Interface edits to a minibinder against a Campylobacterota cytochrome c domain-containing protein

Target sequence: MKRLLFLLPLLLCADEDFISHYEYGEMLYNQPRGVSCAECHGESGEGKVIVEFRDIHGKKVLRGPDIRKESLTSMINSVNSYHKIMPRYYLTDEEVKAIYDYLQKKNSEYLCESEEGNATK

Starting binder, 84 residues: SNEDYTHLSEQEMNIYRLESLKRLQRAWNLYDEKGIDSERIDDLSLEAASIALQMVDTRDPVEFARLLNRFIAVIEEVERLINQ

In silico complex, binder last:
Amino acid sequence: MKRLLFLLPLLLCADEDFISHYEYGEMLYNQPRGVSCAECHGESGEGKVIVEFRDIHGKKVLRGPDIRKESLTSMINSVNSYHKIMPRYYLTDEEVKAIYDYLQKKNSEYLCESEEGNATK
Amino acid sequence: SNEDYTHLSEQEMNIYRLESLKRLQRAWNLYDEKGIDSERIDDLSLEAASIALQMVDTRDPVEFARLLNRFIAVIEEVERLINQ
């Protein structure tokens, strides 16, 4: 047991001295060197009504979509493309993968339930 | 007053887009909550909404700065009238 504890301090030092991959993805999701992803997509990527307002055509709703089921490739393309509200972030593929992995882990229970019908195939 | 917003980054411009829309939403919500019925507030609020939507479609920082200053002038008057 003492030998495992000495190996654990090495692993714990890495975790304590360096951000975990999950924590890195969380940091990037919330602070991607620009407008927070959560501002428009919600705390877990579930989607969010950003604003409701009125113009000459009546009530309008601006919504950030649910991104929990977005593929990594789709996410990379989206963060580097022009959109009306979503700005370009110029994130590397590795940074986007960190965000993707964070959202996958954060939503693992939701994603597992969504794939229950597909798991029998 | 007329501030210089001509050197905003793409990300900073998007912060102002989102904050402007949220400010418009707050003004409409307060106006509705107070039960005010004012043609002037209606007209100014629709003008503010039109400017905010133009800001969404504007990428040029100089033109964006012009729109943002116009939005602020209009929305401040809306807020003043709601709270008088």

The site on this cytochrome c domain-containing protein comprised a loop and helix spanning Arg33 to Cys40, a strand and turn from Ile50 to Ile56, and a loop from Tyr82 to Tyr89. Binder helix 1 ran across all three, while helix 2 met the last two. All structures and effects on binding described here were computed, not observed experimentally. Below, target residues are labelled as such, and all others belong to the binder. Each variant was made from, and compared with, the best design so far.

(1) Glu10 to Asp, Asn14 to Arg, Ile15 to Leu and Arg59 to Leu together ranked about the same as the start and were not kept. In helix 1, the shorter Asp10 lost the salt bridge to target Arg88. Arg14 traded a hydrogen bond to the backbone of target Ile85 for one to that of His83, and lay against target Tyr82 and Lys84. Loop residue Leu59 also met target Tyr82, so gains may have offset losses.

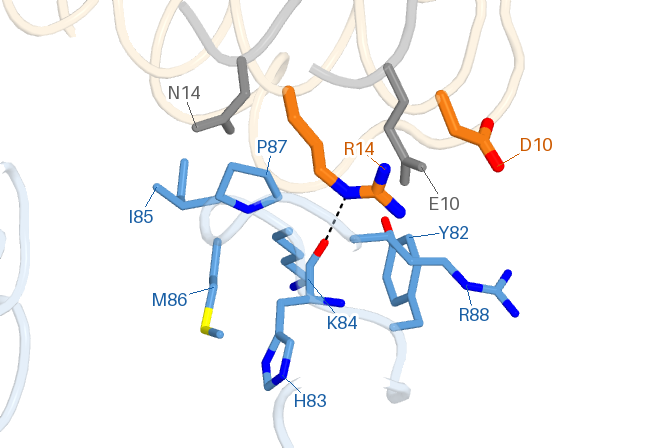
Asn14 to Arg and Glu10 to Asp beside target Tyr82 to Arg88, with old side chains gray, new ones orange and target residues blue. Only one of the repeated predictions is pictured each time, with dashes for its possible hydrogen bonds; only those that persist from model to model count as bonds in the text.

(2) Arg17 to Lys and Leu24 to Ile, both in helix 1, were expected to enhance affinity and were carried forward. Where Arg17 had only grazed target Lys84, Lys17 hydrogen-bonded to its backbone. Nearby, Asn14 gained a bond to the backbone of target Met86, and Ile15 settled against target Val35. Because Ile24 made less contact with target Phe53 than leucine had, Lys17 seemed the likelier contributor, although neither edit was tested alone.

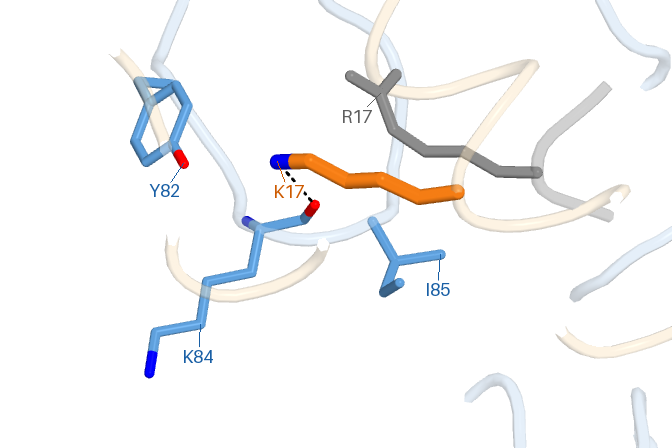
Arg17 to Lys, with target Tyr82, Lys84 and Ile85.

(3) The variant with Ile15 to Val, Ala49 to Phe, Asp57 to Ser and Arg59 to Gln ranked far worse. It could not be placed reliably on the target, leaving only the old contacts as a guide. In helix 2, Ala49 had sat against target Asp55, where a phenyl ring may not have fitted, and neutral serine could not replace the salt bridge from Asp57 to target Lys84.

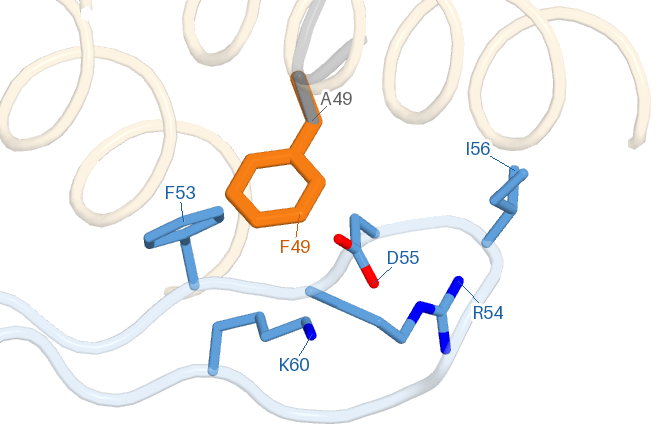
Ala49 to Phe, overlaid on the earlier pose near target Phe53 to Ile56.

(4) Gln25 to Arg with Arg59 to Gln was expected to reduce affinity greatly. Gln25, in helix 1, had hydrogen-bonded to the target strand's backbone at Glu52, whereas the longer arginine bonded at target Ile50. Gln59 stayed against target Tyr82. Although Glu10 and Gln11 gained hydrogen bonds, Asn14 lost those to the backbone of target His83 and Met86, suggesting a less favorable seating of the helix.

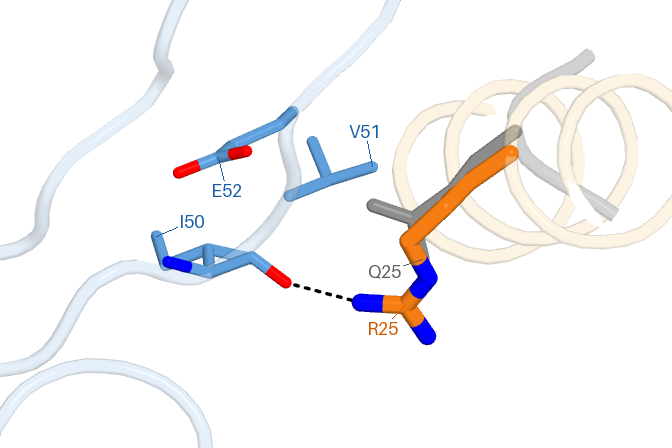
Gln25 to Arg, with target Ile50, Val51 and Glu52.

(5) Changing Lys17 to Tyr and Leu21 to Val gave a far worse ranking, with no dependable binding geometry. Tyrosine removed the flexible amine suited to bonding with the backbone of target Lys84. Valine, shorter than leucine and less favorable in a helix, may have failed to reach target Val51 and Phe53 from the middle of helix 1.

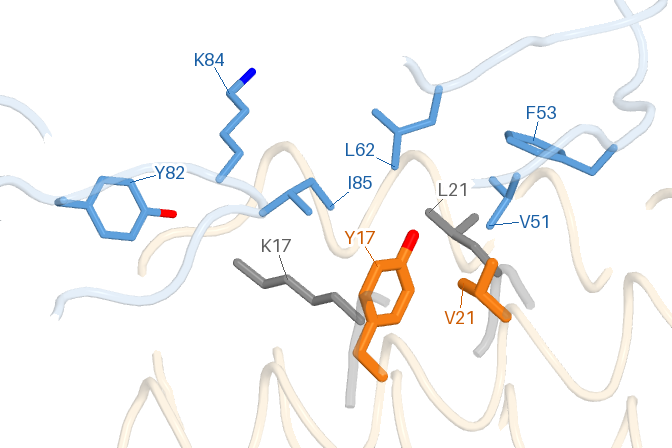
Leu21 to Val and Lys17 to Tyr, overlaid on the earlier pose near target Val51, Phe53 and Lys84.

(6) Glu10 to Pro and Gln25 to Tyr ranked far worse. Proline, near the start of helix 1, gave up both the salt bridge to target Arg88 and contact with target Tyr82. Tyr25 still lay against target Val51 and Glu52 but made no hydrogen bond to the strand's backbone. Losing polar attachments at two distant points plausibly accounted for the decline.

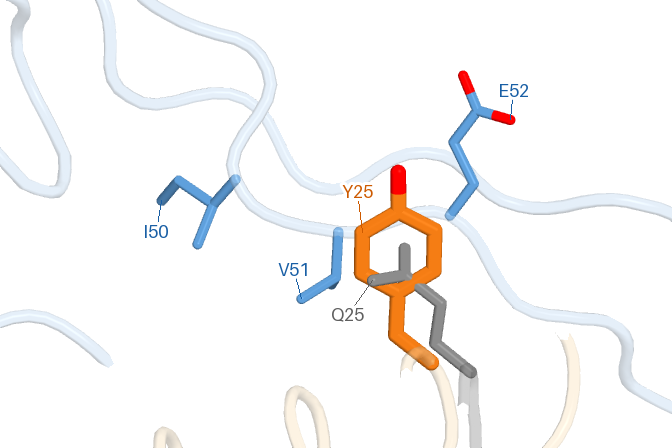
Gln25 to Tyr beside target Ile50, Val51 and Glu52.

(7) For Leu21 to Thr and Val56 to Ala, a large reduction in affinity was expected, and the modelled complex was uncertain. Leu21 had covered target Val51 and Phe53, while Val56 in helix 2 had rested on target Lys84 and Ile85. Both replacements offered less nonpolar surface and probably left these patches poorly covered.

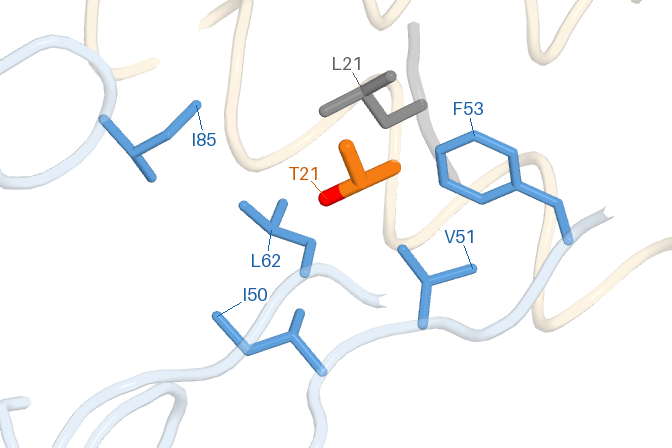
Leu21 to Thr among target Val51, Phe53, Leu62 and Ile85.

(8) Returning Lys17 to Arg while changing Leu18 to Tyr ranked far worse. Tyr18 made more contact than leucine had, hydrogen-bonding to target Glu39 and touching target Cys40 and Ile50. However, position 17 lost its bond to the backbone of target Lys84, Lys22 its salt bridge to target Glu39, and Ile15 its contact with target Val35. The ring's new contacts apparently did not compensate for these losses along helix 1.

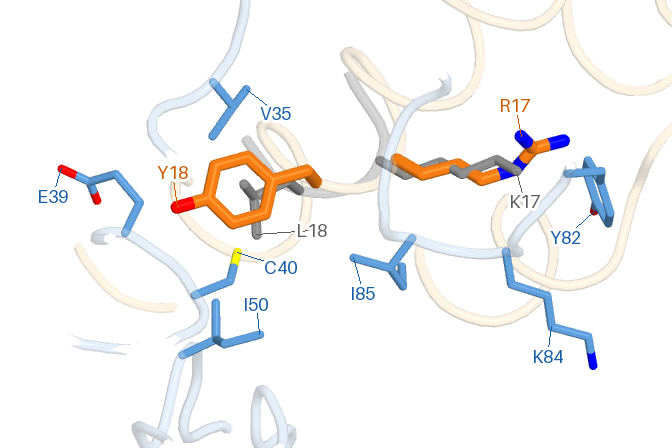
Leu18 to Tyr and Lys17 to Arg, with target Glu39, Cys40, Ile50 and Lys84.

(9) Gln11 to Arg, Tyr16 to Gln, Ile24 to Leu and Gln25 to Gly ranked better, and all four entered the best design so far. Arg11 reached the backbone of target Arg33 with a hydrogen bond, whereas glutamine had only brushed the target. The restored Leu24 and nearby Trp28 closed against target Phe53, and Leu18 met target Ile85. Position 16 made no lasting contact in either form. Gly25 gave up the bond to target Glu52, and Leu21 left target Val51, but the gains seemingly outweighed this. No single edit could be credited.

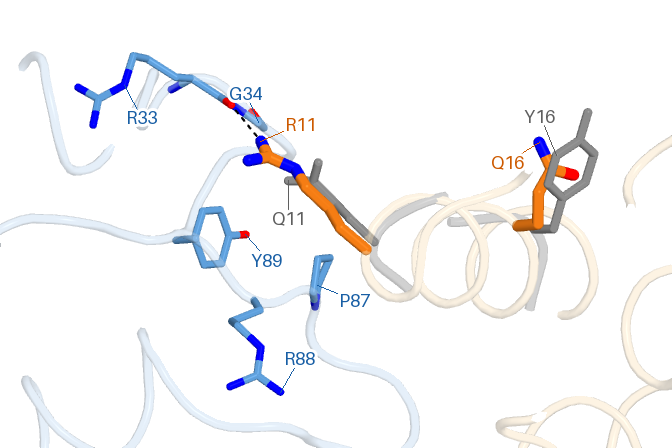
Gln11 to Arg and Tyr16 to Gln, with target Arg33, Gly34 and Pro87 to Tyr89.

(10) Together, Glu10 to Gln, Leu18 to Ala, Leu21 to Met and Leu53 to Phe were expected to reduce affinity sharply. No reliable arrangement of the chains emerged. The edits removed the charge paired with target Arg88, shortened the side chain covering target Cys40 and Ile85, and reshaped two residues adjoining target Phe53. Any of these could have contributed.

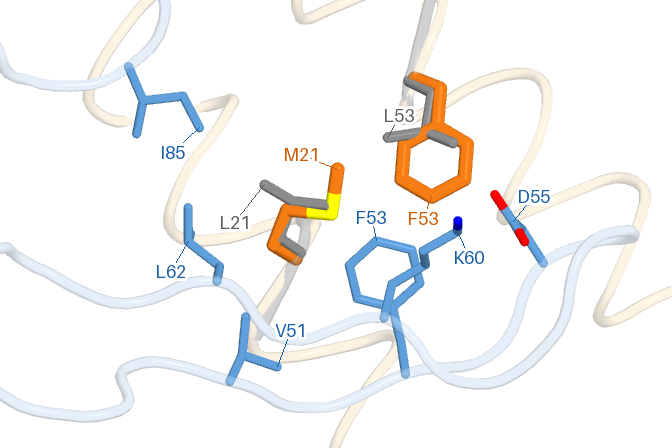
Binder Leu53 to Phe and Leu21 to Met, overlaid on the earlier pose near target Val51, Phe53 and Asp55.

(11) A variant combining Glu10 to Lys, Asn14 to Arg, Leu21 to Gln and Arg59 to Leu ranked far worse, and its placement was unresolved. Arg14 and Leu59 had been tolerated in variant 1, albeit in a different background. That pointed tentatively to Lys10, which put a positive charge near target Arg88, or Gln21, which put a polar amide beside target Phe53.

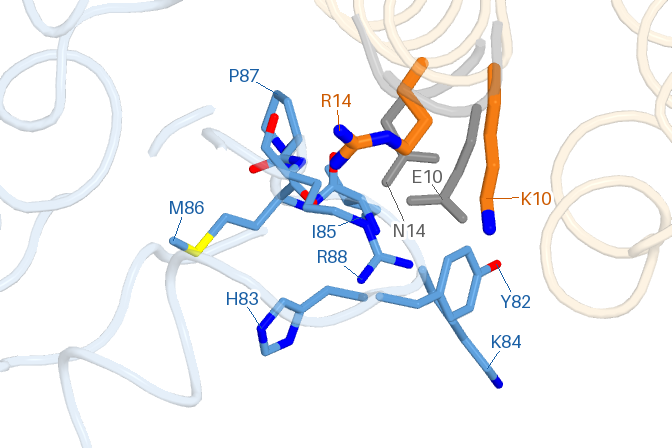
Asn14 to Arg and Glu10 to Lys, overlaid on the earlier pose along target Tyr82 to Arg88.

(12) Ser9 to Ile and Leu53 to Tyr ranked worse. Loop position 9 had no persistent target contact before or after. In helix 2, Tyr53 kept the contacts with target Phe53 and Asp55 and added a hydrogen bond to the latter, while His7 gained bonds to target Arg88 and Tyr90. The salt bridge from Asp32 to target Arg54 disappeared, but the contacts did not clearly explain the result.

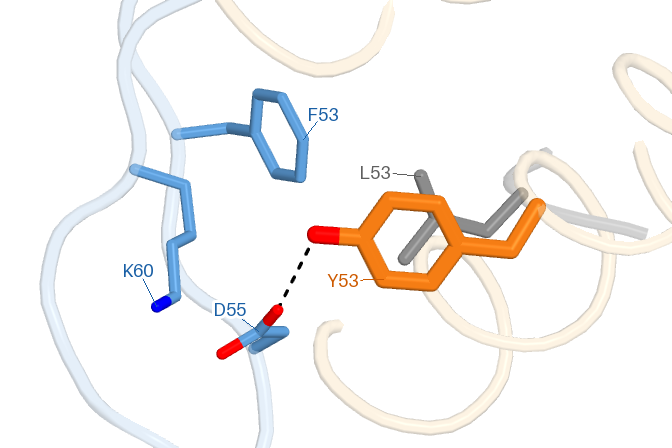
Binder Leu53 to Tyr, with target Phe53, Asp55 and Lys60.

(13) With Lys17 to Arg, Leu18 to Ala, Lys22 to His and Arg59 to Ala, predicted affinity fell steeply, and the model gave no trustworthy contacts. Histidine, mostly uncharged at neutral pH, was unlikely to preserve the salt bridge from Lys22 to target Glu39. Arg17 had previously failed to bond to target Lys84, and Ala18 probably left a gap beside target Cys40 and Ile85.

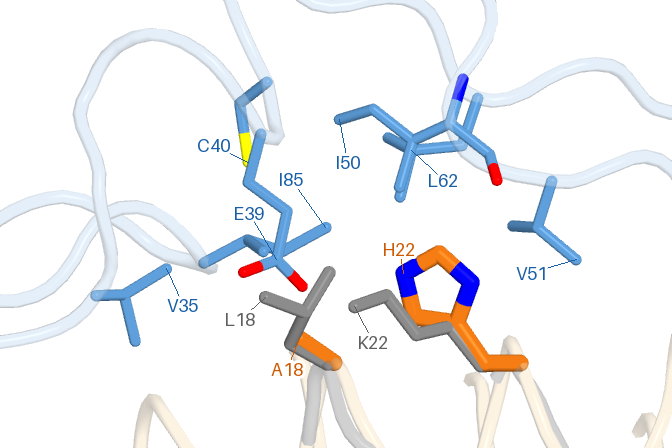
Lys22 to His and Leu18 to Ala, overlaid on the earlier pose near target Glu39, Cys40 and Ile85.

(14) Arg11 to Asp, Asn14 to Ile, Leu21 to Ser and Asp32 to Ile, all in helix 1, ranked far worse and yielded no well-defined complex. An isoleucine side chain could reproduce neither the hydrogen bonds from Asn14 to the target backbone at His83, Ile85 and Met86 nor the salt bridge from Asp32 to target Arg54. The other edits probably weakened contact with target Arg33 and Phe53.

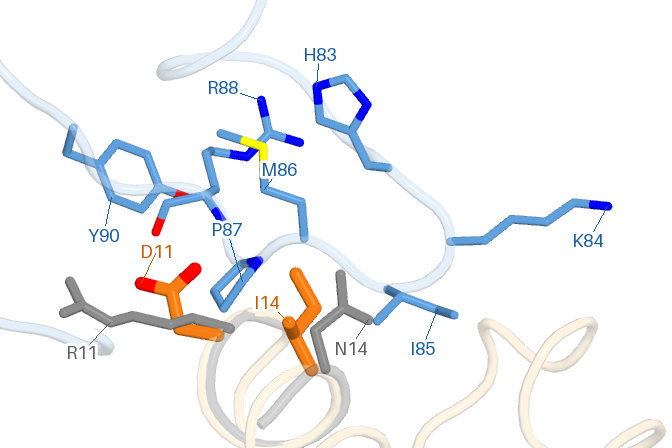
Asn14 to Ile and Arg11 to Asp, overlaid on the earlier pose along target His83 to Arg88.

(15) Leu18 to Gln and Leu46 to Thr were expected to reduce affinity greatly. Gln18 gained a hydrogen bond to the backbone of target Ile85 but left target Cys40. In helix 2, Thr46 retained contact with target Ile56 but not Asp55, and Asp32 lost its salt bridge to target Arg54. The new bond may not have repaid the cost of burying a polar group and losing leucine packing.

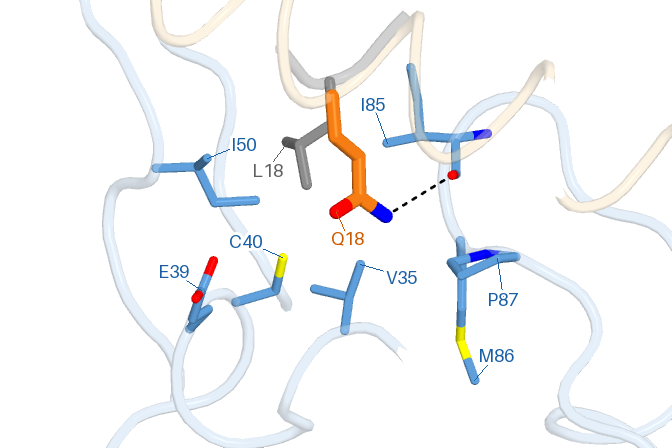
Leu18 to Gln among target Val35, Cys40 and Ile85.

(16) The pairing of Leu18 to Phe with Gly25 to Met ranked far worse, and the binder's position became uncertain. Both edits added bulk to the binding face of helix 1. The ring may have crowded target Cys40 and Ile85, or methionine may have obstructed the target strand at Val51 to Phe53.

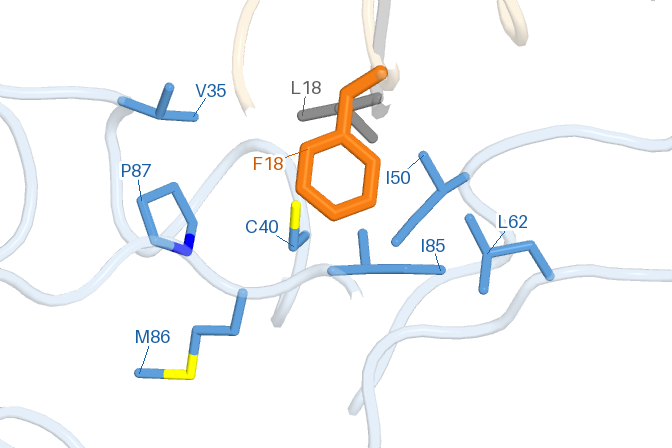
Leu18 to Phe, overlaid on the earlier pose near target Val35, Cys40 and Ile85.

(17) Ile15 to Phe and Arg59 to Asp were expected to reduce affinity. Ile15 had touched both target Val35 and Pro87, whereas phenylalanine kept only the former. Asp59 removed a positive charge near target Arg88 but scarcely reached target Tyr82, against which arginine had rested. Lost packing appeared to matter more than any relief of repulsion.

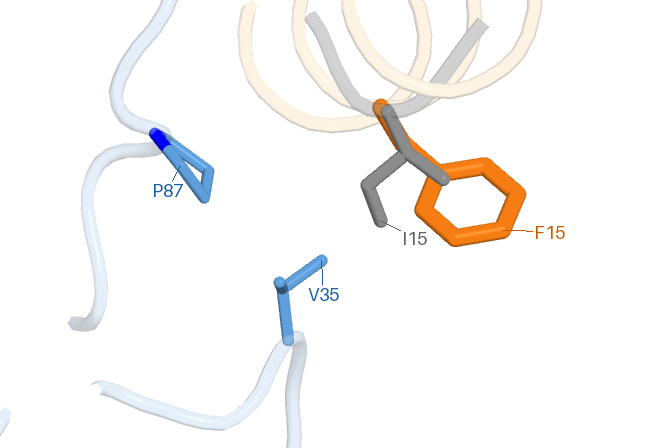
Ile15 to Phe, with target Val35 and Pro87.

(18) Glu3 to Lys, Thr6 to Ile, Leu8 to Ala and Asn14 to Thr ranked far worse. The first three lay in the N-terminal loop, without stable target contacts. Thr14 kept the hydrogen bond to the backbone of target Ile85 but lost those to target His83 and Met86, and packing by Glu10, Ile15 and Ala49 also diminished. Loss of the asparagine amide was the likeliest cause, though indirect effects from the loop were not excluded.

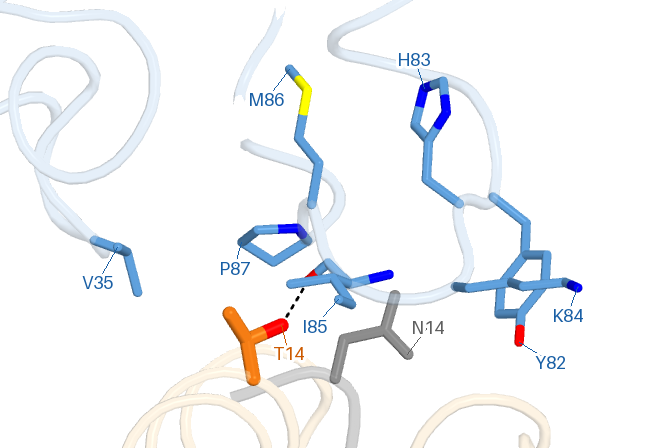
Asn14 to Thr, with target Val35 and Tyr82 to Pro87.

The best design overall was variant 9, which ranked far better than the start and had a confidently predicted interface. Its net edits were Gln11 to Arg, Tyr16 to Gln, Arg17 to Lys and Gln25 to Gly, position 24 having returned to leucine.

Final binder: SNEDYTHLSEREMNIQKLESLKRLGRAWNLYDEKGIDSERIDDLSLEAASIALQMVDTRDPVEFARLLNRFIAVIEEVERLINQ

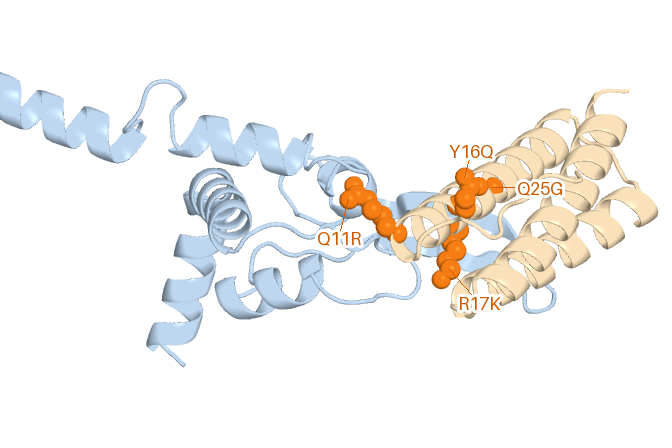
The whole final complex, with the target pale blue, the binder pale orange and side chains that differ from the start as orange spheres.

The predictions favored a binder whose polar side chains reached the target's loop backbones: Asn14 to target His83, Ile85 and Met86, Lys17 to target Lys84, and Arg11 to target Arg33. Beside these, they favored medium-sized aliphatic residues, with Ile15 on target Val35 and Pro87, Leu18 on target Cys40 and Ile85, and Val56 on target Lys84 and Ile85. Leu21, Leu24, Trp28, Ala49 and Leu53 formed a nonpolar cluster around target Phe53, flanked by Leu46 on target Ile56. Complementary charges completed the interface, pairing Glu10, Lys22, Asp32 and Asp57 with target Arg88, Glu39, Arg54 and Lys84, respectively.

The predictions disfavored variants with smaller, polar or aromatic replacements for Leu18, any tested replacement for Leu21, threonine or isoleucine at 14, aromatic rings at 49 or 53, or arginine, tyrosine or methionine at 25. Variants without an acidic residue at 10 also ranked far worse. Because edits always came in groups, these preferences were inferences about individual positions. Overall, the predictions favored adding hydrogen bonds to the target backbone while preserving the nonpolar core and the salt bridges around it.